Client: The target is UPF0102 protein Ga0123462_0460 from Pseudomonadota, possibly a single domain of it.

Target sequence: MSTAQGRCGEDAAARYLARRGYKILDRNVRIGRGELDIVAGSESLLLFVEVKAHKTRESGLLAVDEDKCTRLYSAAEAWLVRHPQYSGLQCRFDLMIVTPRIGLPGWVPPHIEHMKDIIN

Starting minibinder: EPSLEEIVRAIAERYELEILEMDATPESVRVVFRAPFLPPSMRYRMFFFRDDGYYVLEIEKLPA

Predicted complex (target, then binder):
Amino acid sequence: MSTAQGRCGEDAAARYLARRGYKILDRNVRIGRGELDIVAGSESLLLFVEVKAHKTRESGLLAVDEDKCTRLYSAAEAWLVRHPQYSGLQCRFDLMIVTPRIGLPGWVPPHIEHMKDIIN
Amino acid sequence: EPSLEEIVRAIAERYELEILEMDATPESVRVVFRAPFLPPSMRYRMFFFRDDGYYVLEIEKLPA
């Protein structure tokens, strides 16, 4: 279960996706032994978005993991079985890394890193 | 507070990114880059901007 800081990060990710024109369809879904953080959609695209809160010294460029991608893909398939109305949309798998604002001294990293299409 | 370009250049320095193109304005920075830890044929675009009080970095892989 996510911490309060993880939920704040996921909320920020959802708000960002909404501002980019996506409708938030589902959040924190547990399906079988997998889970989906955010499912979002547009008229032509269905996004399955993994959200990581607090990234210490590595960007999302280094964070993509084959095992995690496999689990995300499997959870997305299970979600679509339960929501067949979306089965006609193109699917994309994205990673978002959300870092809390750095209020006082220090480097100002990106608050949101959005890596598009992490599963080929 | 640093400019968007200053932040992007700090990011590129930290991760040793090779900047191939850059288009910076006060409101956004667009960069095409390669990374030494990725195959040299892979090129990426980052788009860096502020949105609703957040610094946002969007990254996507460019086609070959």
């Amino acid at each position: 279960m996510s911490t309060a800081q993880g939920r704040c990060g996921e909320d920020a990710a959802a708000r960002y996706l909404a501002r980019r024109g996506y409708k938030i369809l589902d959040r924190n879904v547990r399906i079988g032994r997998g889970e989906l953080d955010i499912v979002a959609g547009s008229e032509s695209l269905l996004l399955f978005v993994e959200v990581k809160a607090h990234k210490t010294r590595e960007s999302g460029l280094l964070a993509v993991d084959e095992d995690k991608c496999t689990r995300l893909y499997s959870a997305a398939e299970a979600w679509l079985v339960r929501h067949p109305q979306y089965s006609g949309l193109q699917c994309r798998f994205d990673l978002m890394i959300v870092t809390p604002r750095i209020g006082l001294p220090g480097w100002v990293p990106p608050h949101i890193e959005h890596m598009k299409d992490i599963i080929n | 507070e640093p400019s968007l370009e200053e932040i992007v250049r700090a990011i590129a320095e930290r991760y040793e990114l090779e900047i191939l193109e850059m288009d910076a304005t006060p409101e956004s920075v667009r960069v095409v880059f390669r990374a030494p830890f990725l195959p040299p044929s892979m090129r990426y675009r980052m788009f860096f901007f502020r949105d609703d009080g957040y610094y946002v970095l969007e990254i996507e892989k460019l086609p070959a």

Consultant: All structures and effects here are predicted rather than measured, so real binding may differ.

Client: Which direction does binding move with F to K at position 48? This phenylalanine, on the binder's third strand, has no steady contact with the target.

Consultant: Sharply downward in the prediction, with no reliable bound arrangement. Lysine may put a charge where the fold or the edge of the interface needs a nonpolar group. The starting sequence remains our baseline.

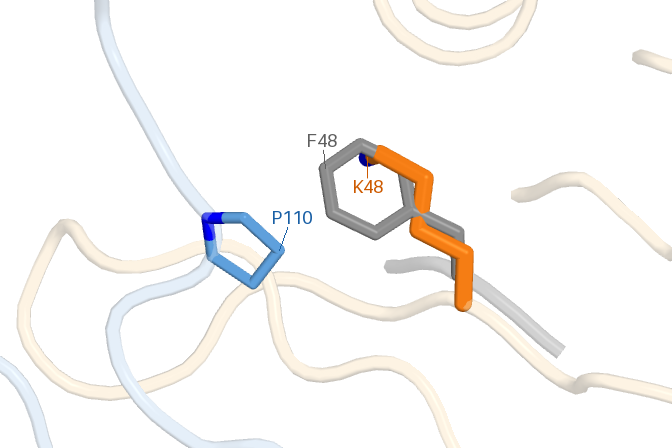
F to K at position 48, overlaid on the baseline pose near target P110, with the old side chain gray, the new one orange and the target blue. Each close-up shows one of several predicted models, with close polar atoms joined by dashes; the text counts only contacts that most of the models share.

Client: Does F to I at position 48, replacing the same ring, weaken or strengthen the grip?

Consultant: Neither, the predicted grip is essentially unchanged. Isoleucine also finds no steady partner, though binder Y54 gains a contact with target V98. Nonpolar character probably matters more here than the ring. The baseline stays.

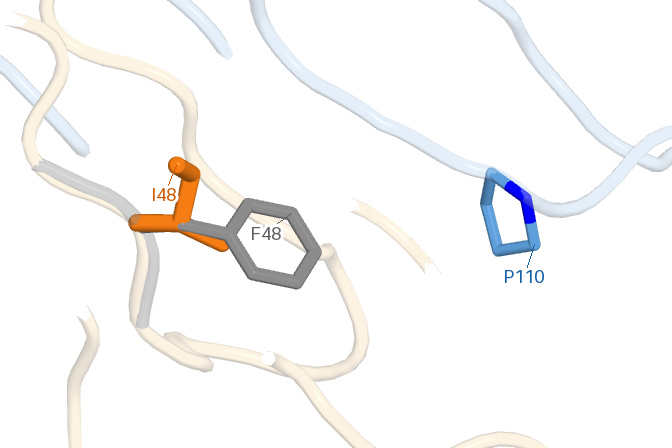
F to I at position 48, with target P110.

Client: Binder F37 sits in a loop against target L61 and L62. Would F to I at position 37 make a stronger or weaker binder?

Consultant: A comparable one is predicted, so it isn't kept. Isoleucine holds L62 but not L61, and binder Y15 loses its hydrogen bond to the backbone of target R57. A smaller hydrophobic group seems sufficient.

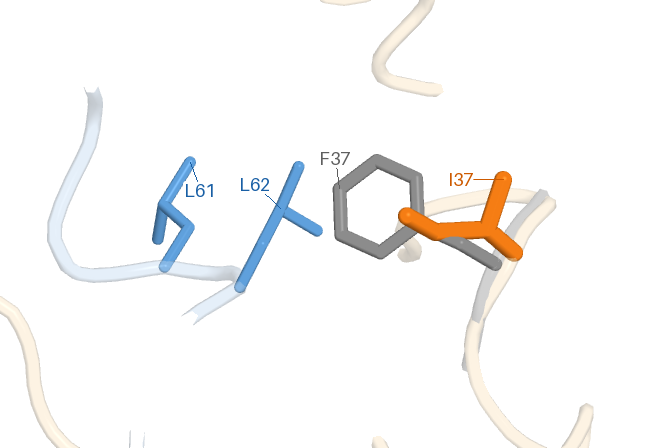
F to I at position 37, with target L61 and L62.

Client: Where does binding go with M to Q at position 42, a binder loop site with no regular target partner?

Consultant: Nowhere; the prediction stays flat. Glutamine doesn't engage the target either, which may explain the tolerance. Binder K61 gains a hydrogen bond to the backbone of target N120 without evident benefit, and the baseline stands.

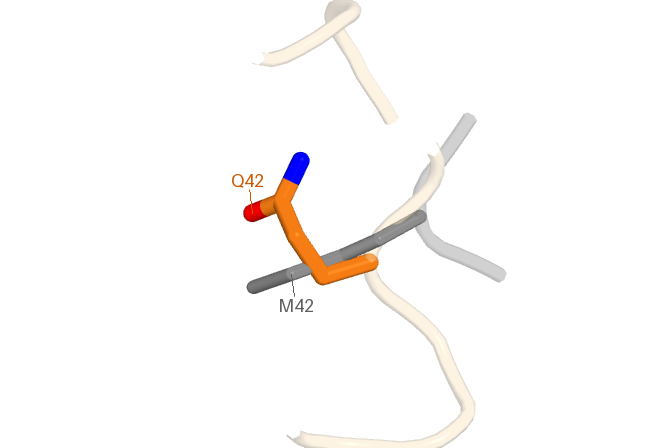
M to Q at position 42, with no target residue near enough to draw.

Client: On the binder's third strand, D51 lies against target R19 and forms a salt bridge with it. Does D to Q at position 51 loosen or tighten the grip?

Consultant: It loosens the predicted grip, and the binder's placement becomes uncertain. Glutamine can form hydrogen bonds but cannot offset arginine's positive charge, so the lost salt bridge is the likely cause. D51 stays.

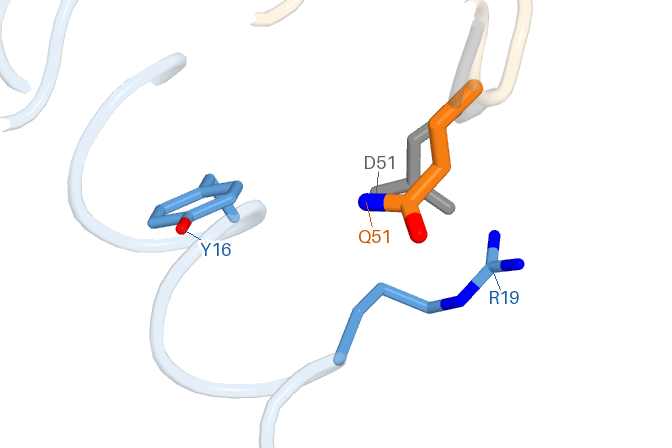
D to Q at position 51, with target Y16 and R19.

Client: Binder E58, on the fourth strand, touches target Y16 and K116, hydrogen-bonds to Y16, and forms salt bridges with R20 and K116. Is the design stronger or weaker with E to F at position 58?

Consultant: Much weaker in the prediction, with no dependable complex, so it is dropped. A phenyl ring can replace neither the hydrogen bond nor the salt bridges, and it probably suits this basic patch poorly.

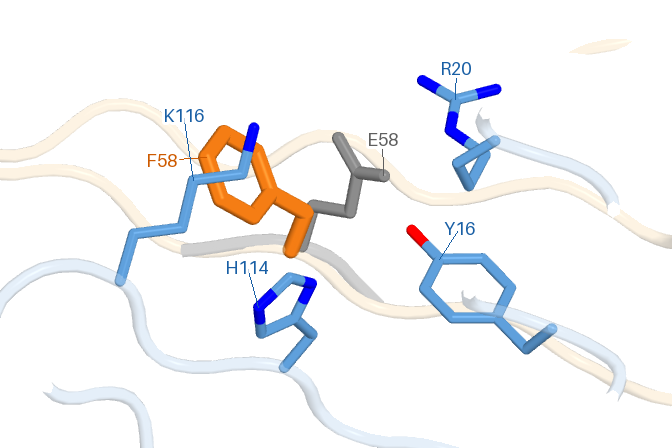
E to F at position 58, overlaid on the baseline pose, with target Y16, R20, H114 and K116.

Client: Which way does binding move with E to L at position 58, replacing that same partner of target Y16, R20 and K116?

Consultant: Steeply downward, as modelled, again without a trustworthy placement. Leucine is smaller than phenylalanine, which suggests that the trouble is the missing carboxylate more than the ring's bulk. The glutamate stays.

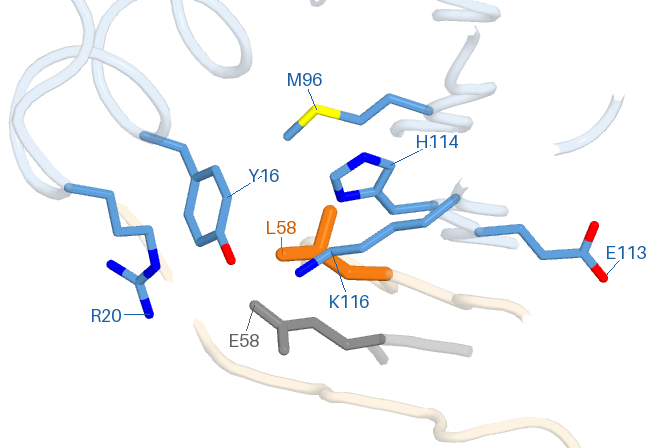
E to L at position 58, with target residues including Y16, R20 and K116.

Client: Binder V56, on the same strand, rests against target Y16. Does V to L at position 56 weaken or strengthen the hold?

Consultant: It is expected to weaken it, and no clear binding arrangement emerges. Valine is compact and its branching near the backbone favors strands, while the longer leucine may crowd Y16. We keep valine.

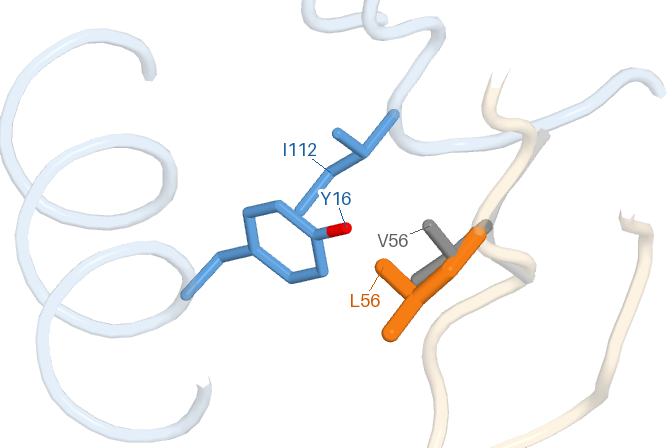
V to L at position 56, overlaid on the baseline pose, with target Y16 and I112.

Client: Y15, in the binder's first helix, touches target E58 and S59 and hydrogen-bonds to the backbone of target R57 and S59. Would you call Y to H at position 15 stronger or weaker?

Consultant: Neither; predicted binding is comparable. Histidine keeps no lasting target contact, so the tyrosine's interactions apparently add little overall. The baseline is unchanged.

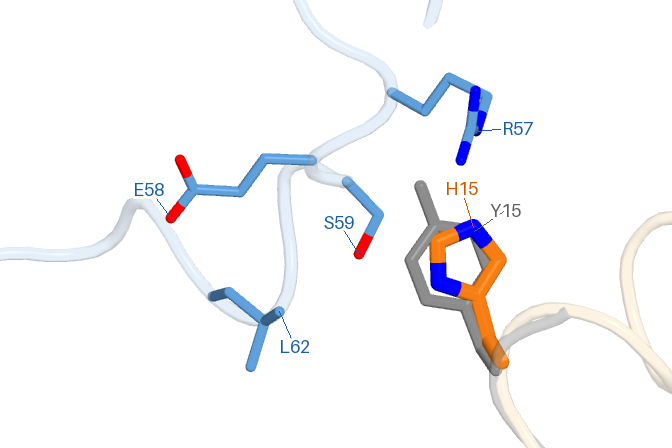
Y to H at position 15, with target R57, E58, S59 and L62.

Client: On the binder's fourth strand, Y54 meets target A12, H111 and I112 and hydrogen-bonds to target R15. Where does Y to E at position 54 take binding?

Consultant: It stays level in the prediction, and the mutation isn't adopted. Glutamate retains only the H111 contact, with no salt bridge to target R15. The ring seems dispensable despite its many neighbors.

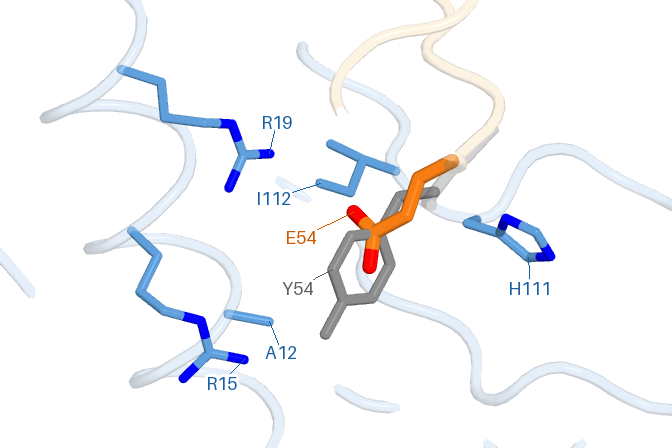
Y to E at position 54, with target A12, R15, R19, H111 and I112.

Client: Does Y to T at position 54, removing that same ring, weaken or strengthen the grip?

Consultant: Neither, the computed grip is much the same. Threonine touches target H111 and I112, and binder K61 gains a hydrogen bond to the backbone of target N120. The site appears to accept quite different side chains. Y54 remains.

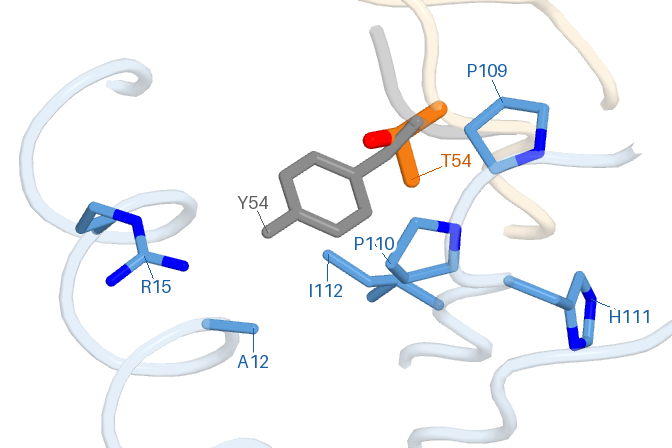
Y to T at position 54, with target residues including A12, R15, H111 and I112.

Client: Binder A10, in the first helix, has no consistent target contact. Would A to L at position 10 give a stronger or weaker design?

Consultant: A similar one, by prediction. Even the longer leucine finds no steady partner on the target, so its added hydrophobic surface probably goes unused. Alanine stays.

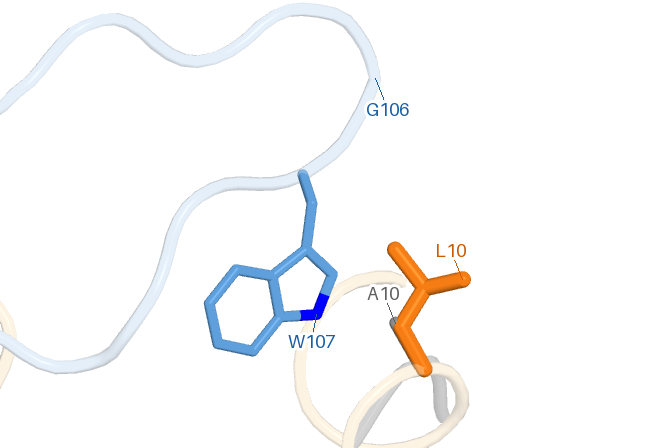
A to L at position 10, with target G106 and W107.

Client: Which direction does binding take with F to V at position 37, where the binder's ring meets target L61 and L62?

Consultant: Predicted binding holds flat, so the baseline stands. Like isoleucine, valine keeps only L62, which seems enough. Elsewhere, binder K61 hydrogen-bonds to the backbone of target N120, while binder R14 approaches the similarly charged target R57.

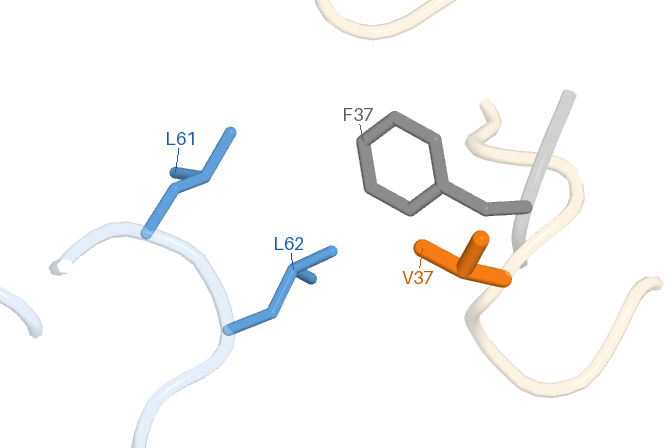
F to V at position 37, with target L61 and L62.

Client: Does Y to R at position 15 loosen or tighten the grip? That is the binder's helix tyrosine contacting target R57, E58 and S59.

Consultant: It tightens the predicted grip greatly, and this design becomes the baseline. Arginine forms a salt bridge with target E113. It also lies near the positive target K55, and binder F37 loses contact with target L62, but the new charge pair seems to outweigh both. Since histidine makes little difference, the gain probably comes from adding arginine rather than removing tyrosine.

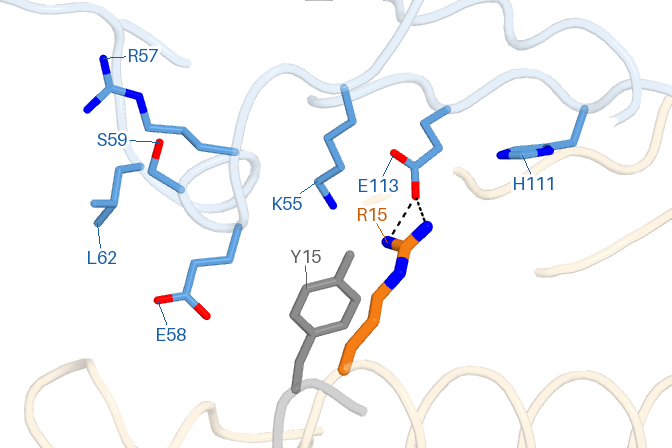
Y to R at position 15, with target residues including K55, S59 and E113.

Client: With that arginine in place, is the binder stronger or weaker after E to Y at position 60? This fourth-strand glutamate lies against target K116.

Consultant: Weaker, as predicted by the modelling, so E60 stays. Tyrosine still touches K116, and binder F37 regains target L62, so the contacts don't explain the drop. A negative charge near the lysine may help even without a salt bridge.

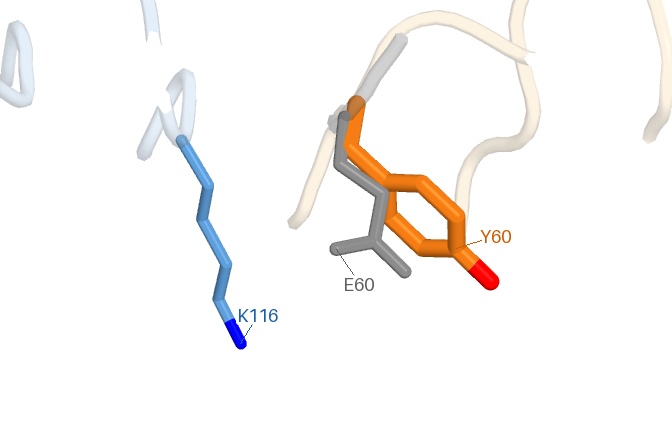
E to Y at position 60, with target K116.

Client: In this baseline, fourth-strand Y55 touches target P109 and H111 and pairs its backbone with target P110 and I112. Which way does Y to W at position 55 move binding?

Consultant: Neither way in the prediction. Tryptophan rests on H111, with backbone hydrogen bonds to H111 and I112, while binder D52 and Y54 pick up target R101. Backbone pairing probably matters more than which aromatic ring is present. Tyrosine is retained.

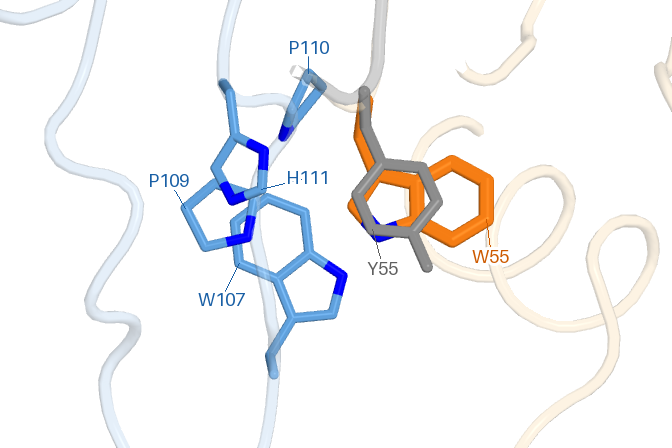
Y to W at position 55, with target W107, P109, P110 and H111.

Client: Binder E58 still hydrogen-bonds to target Y16 and bridges to R20 and K116. Does E to I at position 58 weaken or strengthen the hold?

Consultant: It weakens the predicted hold severely, leaving no convincing docked structure. Isoleucine suits strands, but like phenylalanine and leucine it lacks the charge this site appears to need. The baseline keeps glutamate.

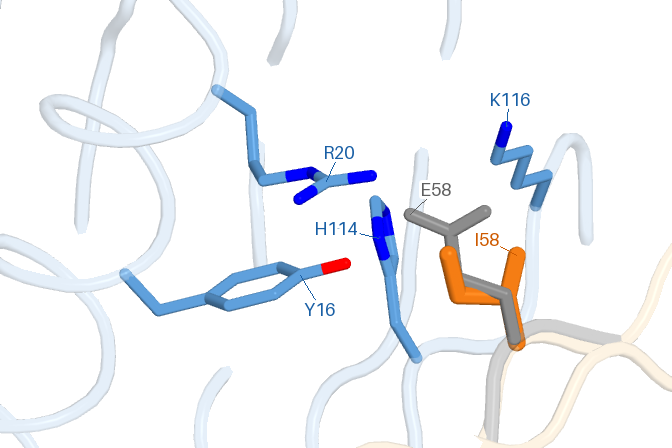
E to I at position 58, overlaid on the baseline pose, with target Y16, R20, H114 and K116.

Client: Binder loop residue F37 now touches only target L61. Would F to Y at position 37 be stronger or weaker?

Consultant: Stronger in the prediction, and it joins the baseline. Tyrosine sits against target G60 instead. Its hydroxyl may favor a different ring placement, but no hydrogen bond to the target appears, so the reason is uncertain.

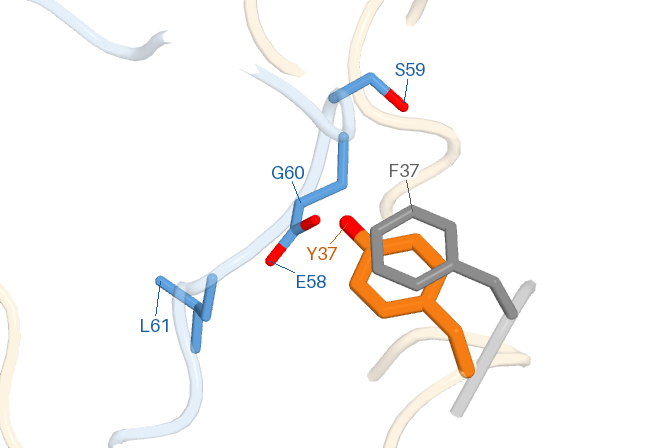
F to Y at position 37, with target E58, S59, G60 and L61.

Client: Which design is best overall?

Consultant: The one combining Y to R at position 15 with F to Y at position 37. It is predicted to bind far better than the start, with a confidently modelled interface.

Its sequence is: EPSLEEIVRAIAERRELEILEMDATPESVRVVFRAPYLPPSMRYRMFFFRDDGYYVLEIEKLPA

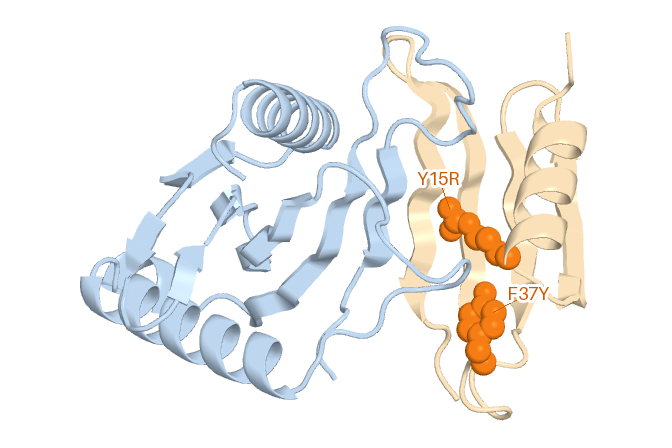
The whole final complex, with the target pale blue, the binder pale orange and the mutated side chains as orange spheres.

Client: What does this target want from a binder?

Consultant: The predictions favor a strand that pairs with the target's backbone: binder Y55, L57 and I59 run along target H111, I112, H114 and K116. Around it they favor complementary charges. Binder E58 meets target Y16, R20 and K116, binder D51 pairs with target R19, binder E60 sits by target K116, and binder R15 reaches target E113.

They also favor a compact valine at binder position 56 against target Y16, a nonpolar residue at 48, which ends up against target P109, and tyrosine at 37 beside target G60, while binder F33, L38 and Y44 cover target L61. Binder positions 10, 42 and 54 tolerate the mutations tried, and 55 accepts tryptophan. The predictions argue most strongly against hydrophobic replacements at 58 and lysine at 48, and also against giving up the acids at 51 and 60 or lengthening the side chain at 56.